The site on this DUF2007 domain-containing protein from Bacillota poses a problem of mixed chemistry. Its helices and an adjoining strand expose hydrophobic side chains, interspersed with glutamates and other polar groups. A binder has to cover the nonpolar surface while leaving those groups with a partner or with access to water.

The binder here is a nanobody, and each trial makes one edit to the parent sequence, meaning the best design so far. All structures and binding outcomes come from computation, not from experiment. Residues are numbered sequentially along each chain, with no antibody numbering scheme.

Target sequence: MADQEWVELCQVTTEVEKGLIRSALEPYSIEVIFRSFLPSSVYPGLSPIKVFVPRKDLELARRVLAGNKGESGE

Starting nanobody: QVQLVESGGGLVQAGGSLKVSCAASGRTSGIALMAWFRQAPGKEREFVSGITRDGATLYADSVKGRFTISRDNTKNTVSLQMDSLKPEDTAVYYCAALVVFVSGSGRRNVKAYWGQGTQVTVSS

Predicted complex (target, then binder):
Amino acid sequence: MADQEWVELCQVTTEVEKGLIRSALEPYSIEVIFRSFLPSSVYPGLSPIKVFVPRKDLELARRVLAGNKGESGE
Amino acid sequence: QVQLVESGGGLVQAGGSLKVSCAASGRTSGIALMAWFRQAPGKEREFVSGITRDGATLYADSVKGRFTISRDNTKNTVSLQMDSLKPEDTAVYYCAALVVFVSGSGRRNVKAYWGQGTQVTVSS
């Protein structure tokens, strides 16, 4: 795992969103990992959860998720 | 923001069929996945089915072969055709949308939005 380059795809804030992201990428065999600096159980909403995918999958993952230009949903 | 409205729930006999639909409105162009969840009394909300922006479909093992998800791309409407219904399919069915927002800096933020749910009751 440490020899694979992981790049940030997006940010989520809740455990439900983590599950949905993993589910959205699963049909395309895209692995995901999550990193958070602060425990969300103690500080909900203070630190977003970053979602990483392998660099080789970044463009496909972006196409699957397709985002529109705009402000964050908060 | 995104608003989701479910419809099509009701009472049906075991072995019967029912179709539920979810219409998305508002800032819908960022929807990456639309999904159905369900929650039976005394149980946790569970994933049922989903469809990605590209049209790839997902099903929980408990509904594979019986349920079919489809999407009307022109109207942001997703439907779940439920065949061979069983009493254990009785639940409130919730529509969910996973929405991607891209900020001015290019950062992608993801939020889930939920409908109010529609009741499906399968009698034995």
């Amino acid at each position: 795992m440490a020899d694979q380059e992981w790049v940030e795809l997006c940010q989520v804030t809740t455990e439900v969103e983590k599950g949905l992201i993993r589910s959205a990428l699963e049909p395309y065999s895209i692995e995901v990992i999550f990193r958070s600096f602060l425990p969300s159980s103690v500080y909900p909403g203070l630190s977003p959860i970053k979602v990483f995918v392998p660099r080789k999958d970044l463009e496909l993952a972006r196409r699957v998720l397709a985002g529109n230009k705009g402000e964050s949903g908060e | 923001q995104v608003q989701l409205v479910e419809s099509g729930g009701g009472l049906v006999q075991a072995g019967g069929s029912l179709k539920v639909s979810c219409a998305a409105s508002g800032r819908t162009s960022g929807i990456a996945l639309m999904a159905w969840f369900r929650q039976a009394p005394g149980k946790e909300r569970e994933f049922v089915s989903g469809i990605t922006r590209d049209g790839a479909t997902l099903y929980a093992d408990s509904v594979k072969g019986r349920f079919t998800i489809s999407r009307d791309n022109t109207k942001n409407t997703v439907s779940l055709q439920m065949d061979s219904l069983k009493p254990e399919d009785t639940a409130v069915y919730y529509c969910a949308a996973l929405v991607v927002f891209v900020s001015g800096s290019g950062r992608r933020n993801v939020k889930a939005y939920w409908g109010q749910g529609t009741q499906v009751t399968v009698s034995s």

## Trial 1: Val100Met

After Val100Met, the binder is predicted to hold the target more loosely than the parent sequence does. In the parent, this CDR3 valine rests against the target's Leu65 and Gly67, at the end of a helix. Methionine is also hydrophobic, but longer and more flexible, and may fit less well. The variant has no reliable pose in which to check this, and valine stays.

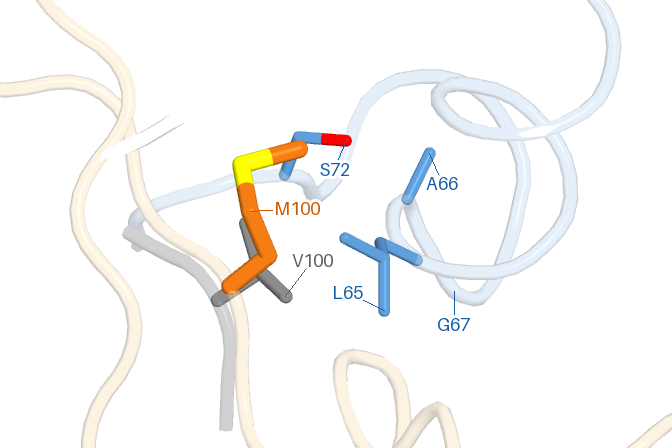
Val100Met near target Leu65, Ala66, Gly67 and Ser72, with the old side chain gray, the new one orange and target residues blue. Throughout, dashed lines are the polar contacts of just the one model drawn; the text follows the consensus of the predictions, so the two can differ.

## Trial 2: Thr52Ile

The Thr52Ile change is predicted to hurt binding. The CDR2 threonine lies against target Ala24 and hydrogen-bonds to target Tyr28. Isoleucine keeps the branched shape but adds bulk and has no hydroxyl. Losing that polar group is a plausible cause, although the variant cannot be placed on the target with confidence. Threonine is retained.

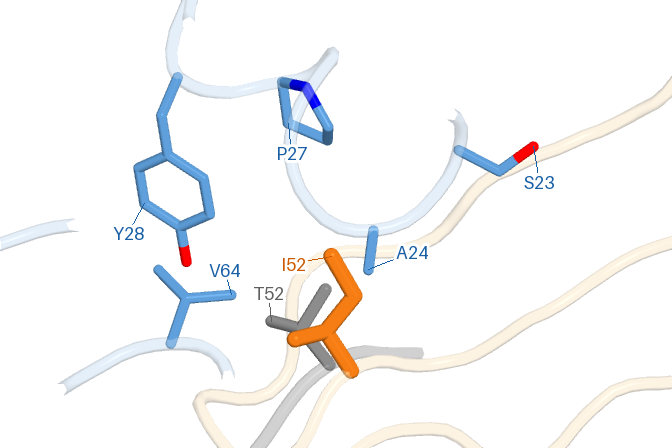
Thr52Ile beside target Ala24, Pro27 and Tyr28.

## Trial 3: Ala32Thr

In this model, Ala32Thr appears to leave the binder worse at binding the target. The methyl group of this CDR1 alanine meets target Leu65. Threonine may crowd the contact or bring a hydroxyl against a nonpolar surface, but the modelled complex is too uncertain to say which. The edit is dropped.

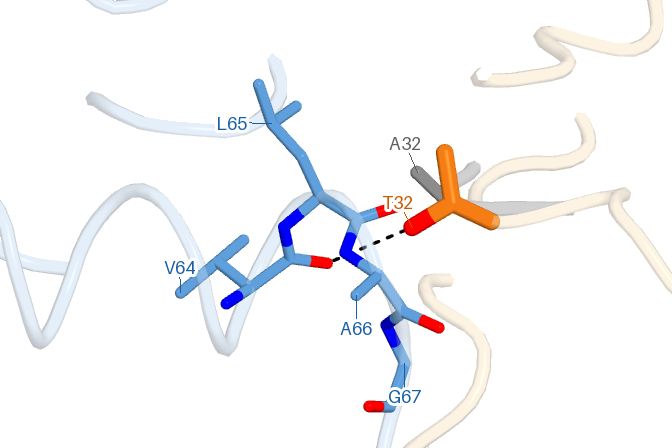
Ala32Thr near target Val64, Leu65, Ala66 and Gly67.

## Trial 4: Arg108Gly

Here Arg108Gly is examined. Predicted binding is diminished by it. This CDR3 arginine touches target Cys10 and Arg62, and its backbone hydrogen-bonds to that of target Gln11. Glycine removes a positive charge from beside Arg62, which might seem helpful, but it also removes the side-chain packing and loosens the loop. Those costs may dominate, though no dependable pose emerges. Arginine stays.

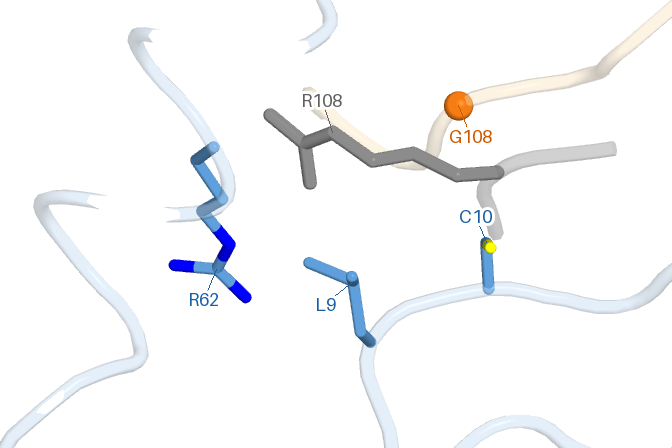
Arg108Gly near target Leu9, Cys10 and Arg62.

## Trial 5: Arg107Tyr

After Arg107Tyr, the binder's predicted grip is looser than that of the parent sequence. The CDR3 arginine lies against Gln11 on the target's strand. Tyrosine replaces a flexible, charged chain with a broad, rigid ring that may be hard to accommodate. The variant's placement is unresolved, so this remains a guess, and the edit is discarded.

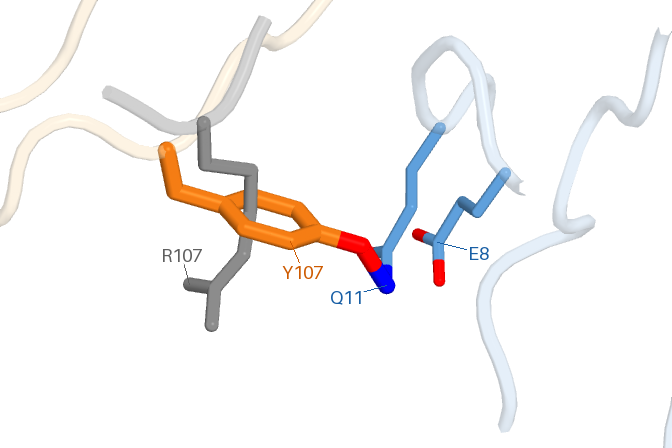
Arg107Tyr near target Glu8 and Gln11.

## Trial 6: Leu58His

The Leu58His change hurts predicted binding severely. This CDR2 leucine covers target Ser23 and Pro27, where a helix gives way to a loop. Histidine's flat, polar ring is probably a poor substitute for an aliphatic chain on that surface. No trustworthy pose is available to explain the size of the loss. Leucine remains.

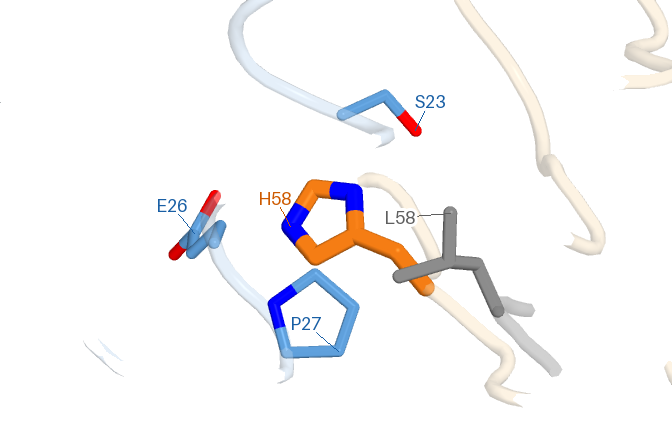
Leu58His beside target Ser23, Glu26 and Pro27.

## Trial 7: Val110Ile

In this model, Val110Ile appears to make the binder worse at binding. The CDR3 valine nestles among target Cys10, Val12 and Ile21, and forms a backbone hydrogen bond with target Gln11. Isoleucine adds just one carbon, which may be enough to disturb both the packing and the backbone pairing. The variant's binding geometry is uncertain, and valine is kept.

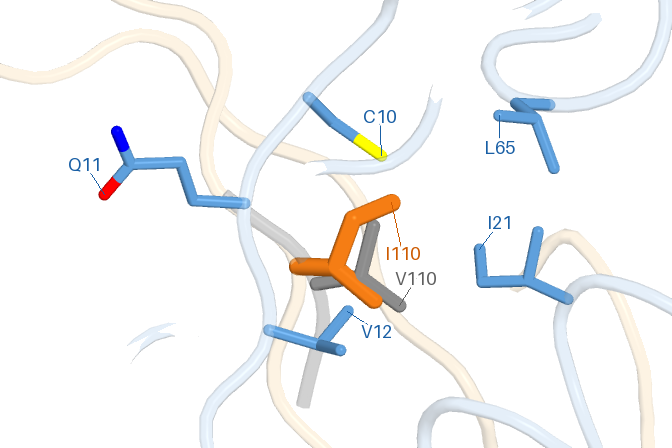
Val110Ile among target Cys10, Gln11, Val12, Ile21 and Leu65.

## Trial 8: Leu33Phe

Here Leu33Phe is examined. Predicted binding is greatly enhanced by it. The CDR1 leucine contacts Leu20 and Ala24, one turn apart on a target helix. Phenylalanine keeps these contacts and reaches target Ser23 as well. Small side chains such as serine and alanine leave a shallow stretch of helix, which the ring probably covers more completely.

Elsewhere, binder Val102 loses its backbone hydrogen bond to target Asn68, and binder Val110 loses contact with target Ile21. The gain outweighs both, and the Phe33 variant becomes the parent sequence.

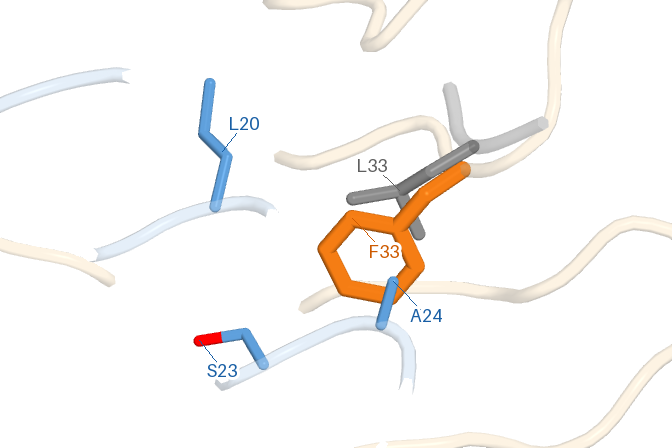
Leu33Phe against target Leu20, Ser23 and Ala24.

## Trial 9: Ala56Pro

After Ala56Pro, the modelled binder holds on more loosely than the parent sequence does. In the current parent, this CDR2 alanine touches target Pro27, whereas proline touches both Pro27 and Tyr28. The contacts therefore do not explain the loss. Proline restricts the backbone and lacks an amide hydrogen, so it may strain the CDR2 turn. Alanine stays.

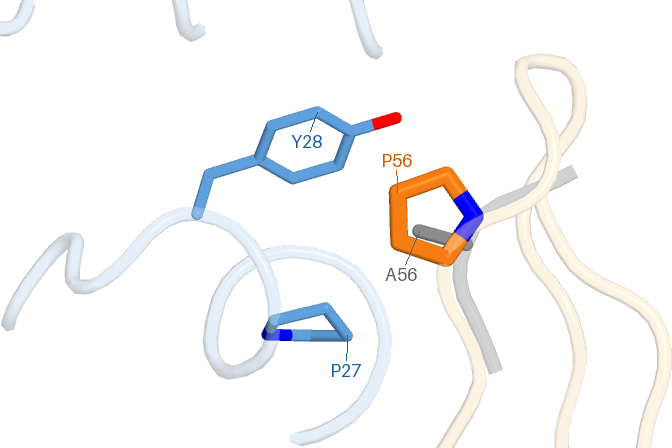
Ala56Pro beside target Pro27 and Tyr28.

## Trial 10: Arg27Ser

The Arg27Ser change is predicted to be neutral for binding. Neither the arginine nor the serine at this CDR1 position makes a lasting contact with the target. Removing a long, charged side chain apparently matters little when it has no regular partner. The parent sequence is unchanged.

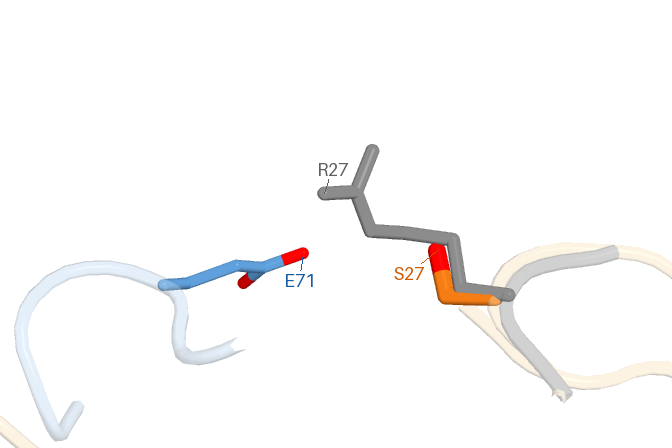
Arg27Ser with target Glu71.

## Trial 11: Gly104Gln

In this model, Gly104Gln appears to leave binding no better or worse. This part of CDR3 has no consistent contact with the target before or after the edit. The added polar side chain probably sits in water, and the edit is not adopted.

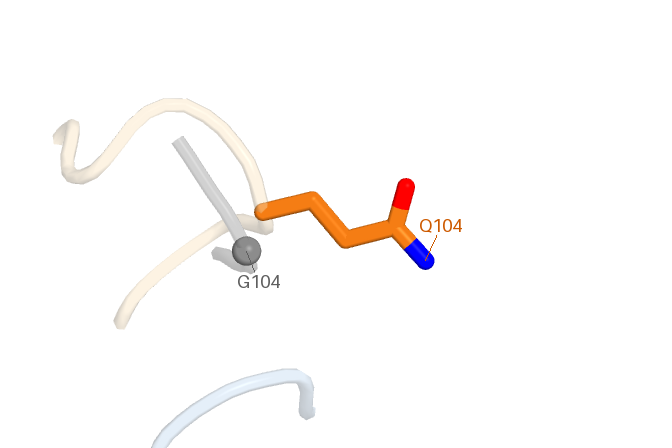
Gly104Gln, with no target residue close enough to be drawn.

## Trial 12: Ser29Asp

Here Ser29Asp is examined. Predicted binding is essentially unaffected by it. The CDR1 serine hydrogen-bonds to Asn68 in the target's C-terminal tail, while aspartate gives up that bond and only grazes target Ala66. A hydrogen bond at the rim may be worth little because water can replace it. Serine is retained.

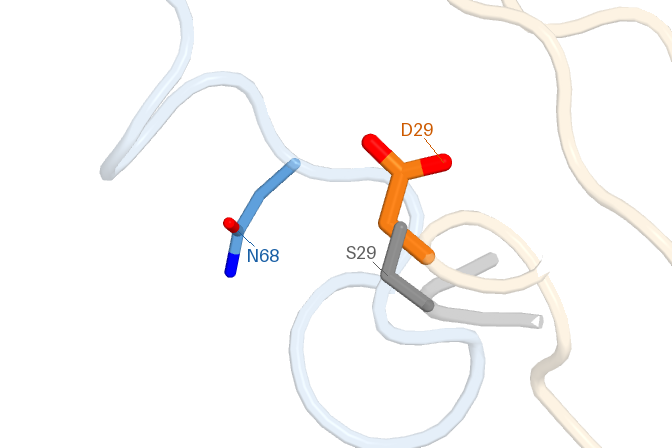
Ser29Asp near target Asn68.

## Trial 13: Ala112His

After Ala112His, the binder is predicted to hold the target more tightly than the parent sequence does. The CDR3 alanine touches target Glu17 and hydrogen-bonds to it through the backbone. Histidine preserves both interactions, adds a side-chain hydrogen bond to Glu17, and extends to target Thr14 and Val16. Binder Val110 also comes into contact with Glu17.

A ring that can both pack and donate a hydrogen bond seems well matched to this partly nonpolar, partly acidic start of the helix. His112 is carried forward alongside Phe33.

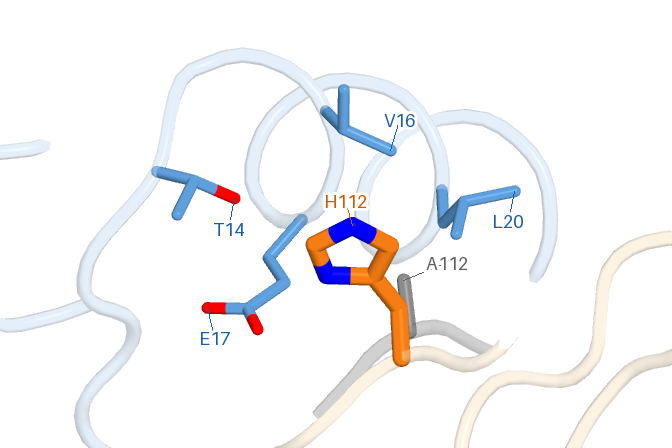
Ala112His near target Thr14, Val16, Glu17 and Leu20.

## Trial 14: Leu58Lys

The Leu58Lys change is neutral for predicted binding. Binder Leu58 now lies against target Ser23 and Glu26. Lysine keeps those contacts and forms a salt bridge with Glu26, while the binder's framework Phe47 comes to touch Ser23. The exposed ion pair may only repay the cost of partly removing its charges from water.

Lysine's aliphatic stem may stand in for leucine in a way that histidine's ring cannot, though histidine was tried in a different parent. Leucine stays.

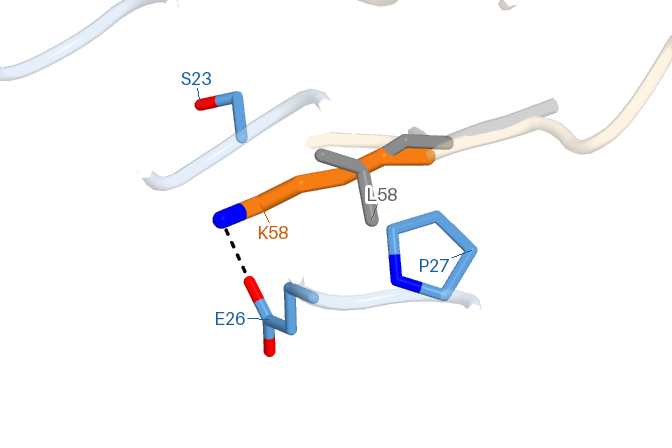
Leu58Lys beside target Ser23, Glu26 and Pro27.

## Trial 15: Ser105Gly

In this model, Ser105Gly appears to leave the binder about as good at binding as before. Neither residue engages the target persistently from this CDR3 position, so the lost hydroxyl and added flexibility seem to matter little. The parent sequence keeps its serine.

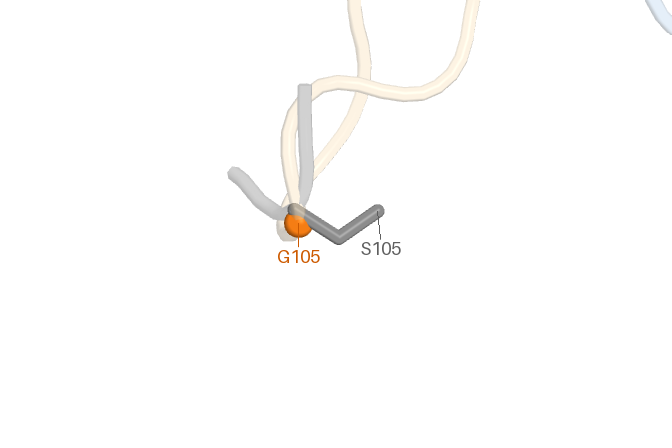
Ser105Gly, with no target residue near enough to be shown.

## Trial 16: Arg107Ile

Here Arg107Ile is examined. Predicted binding is enhanced by it. In the current parent, the CDR3 arginine forms a salt bridge with target Glu8 and rests on target Gln11. With isoleucine the pose shifts, and the new side chain settles against target Leu9, Cys10 and Leu65, a hydrophobic patch between strand and helix.

Binder Arg53 gains a hydrogen bond to the backbone of target Leu65. Binder Arg108 loses its contact with target Cys10 and its backbone bond to Gln11, but also moves away from the like charge of Arg62. Hydrophobic burial and relieved repulsion may both contribute. Since tyrosine fared worse than arginine in an earlier parent, a compact aliphatic shape may matter more than simply removing the charge. Ile107 joins the parent sequence.

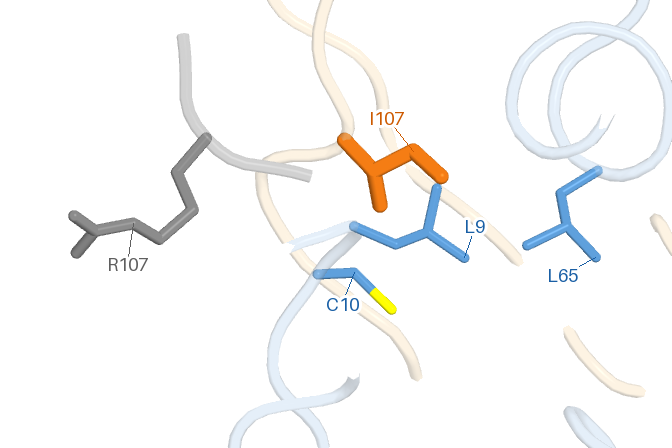
Arg107Ile near target Leu9, Cys10 and Leu65, with the old binder laid onto the new pose.

## Trial 17: His112Glu

After His112Glu, the binder is expected to hold on more loosely than the parent sequence does. Glutamate at this CDR3 position still touches target Val16 and Glu17, and it hydrogen-bonds to target Thr14. However, it loses histidine's backbone and side-chain hydrogen bonds to Glu17 and places a negative charge beside that carboxylate, which probably accounts for the decline.

Binder Leu58 gains contact with target Pro27, and binder Val110 trades target Cys10 for Glu17, without making up the loss. Histidine is kept.

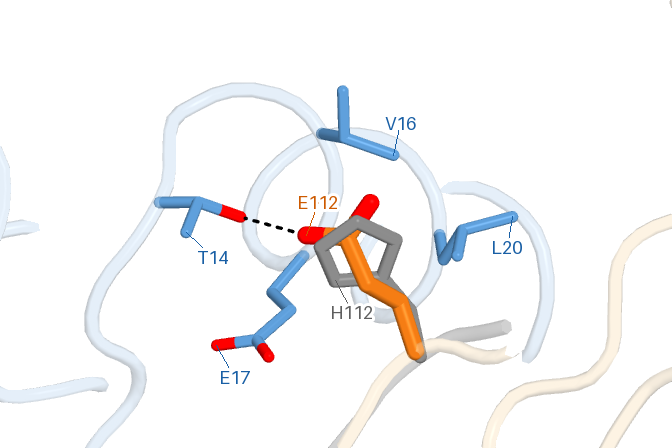
His112Glu near target Thr14, Val16, Glu17 and Leu20.

## The resulting design

The best design carries Leu33Phe, Arg107Ile and Ala112His. Its predicted binding is far better than that of the starting nanobody, and its interface is modelled with confidence.

Final sequence: QVQLVESGGGLVQAGGSLKVSCAASGRTSGIAFMAWFRQAPGKEREFVSGITRDGATLYADSVKGRFTISRDNTKNTVSLQMDSLKPEDTAVYYCAALVVFVSGSGIRNVKHYWGQGTQVTVSS

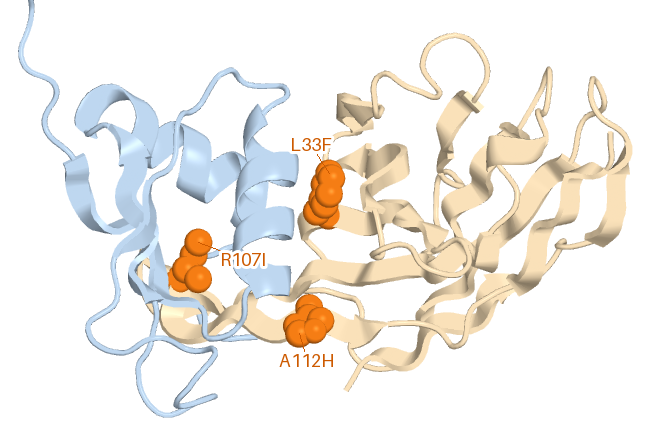
The whole final complex, with the target pale blue, the binder pale orange and the side chains that differ from the start as orange spheres.

## What the target asks of a binder

The predictions favor hydrophobic coverage of the target helix running from Val16 to Ala24. An aromatic ring at binder position 33 gives the largest gain, flanked by the binder's Phe37, Leu98 and Trp114, which contact the same helix but were not varied. A branched aliphatic residue at binder position 107 suits the patch at target Leu9, Cys10 and Leu65, with binder Val110 covering Cys10 and Val12 nearby.

Among polar groups, the predictions favor histidine at binder position 112 to pair with target Glu17, and threonine at 52 to pair with target Tyr28. Binder position 58 accepts leucine or lysine. Edits at binder positions 27, 29, 104 and 105 make little predicted difference.

The models argue against an acid facing target Glu17 and against proline at binder position 56. They also disfavor larger side chains at binder positions 32, 52, 100 and 110, histidine at 58, tyrosine at 107 and glycine at 108. This last group was tried only in the starting design and gave uncertain poses, so it may reflect a fragile initial interface as much as strict local requirements.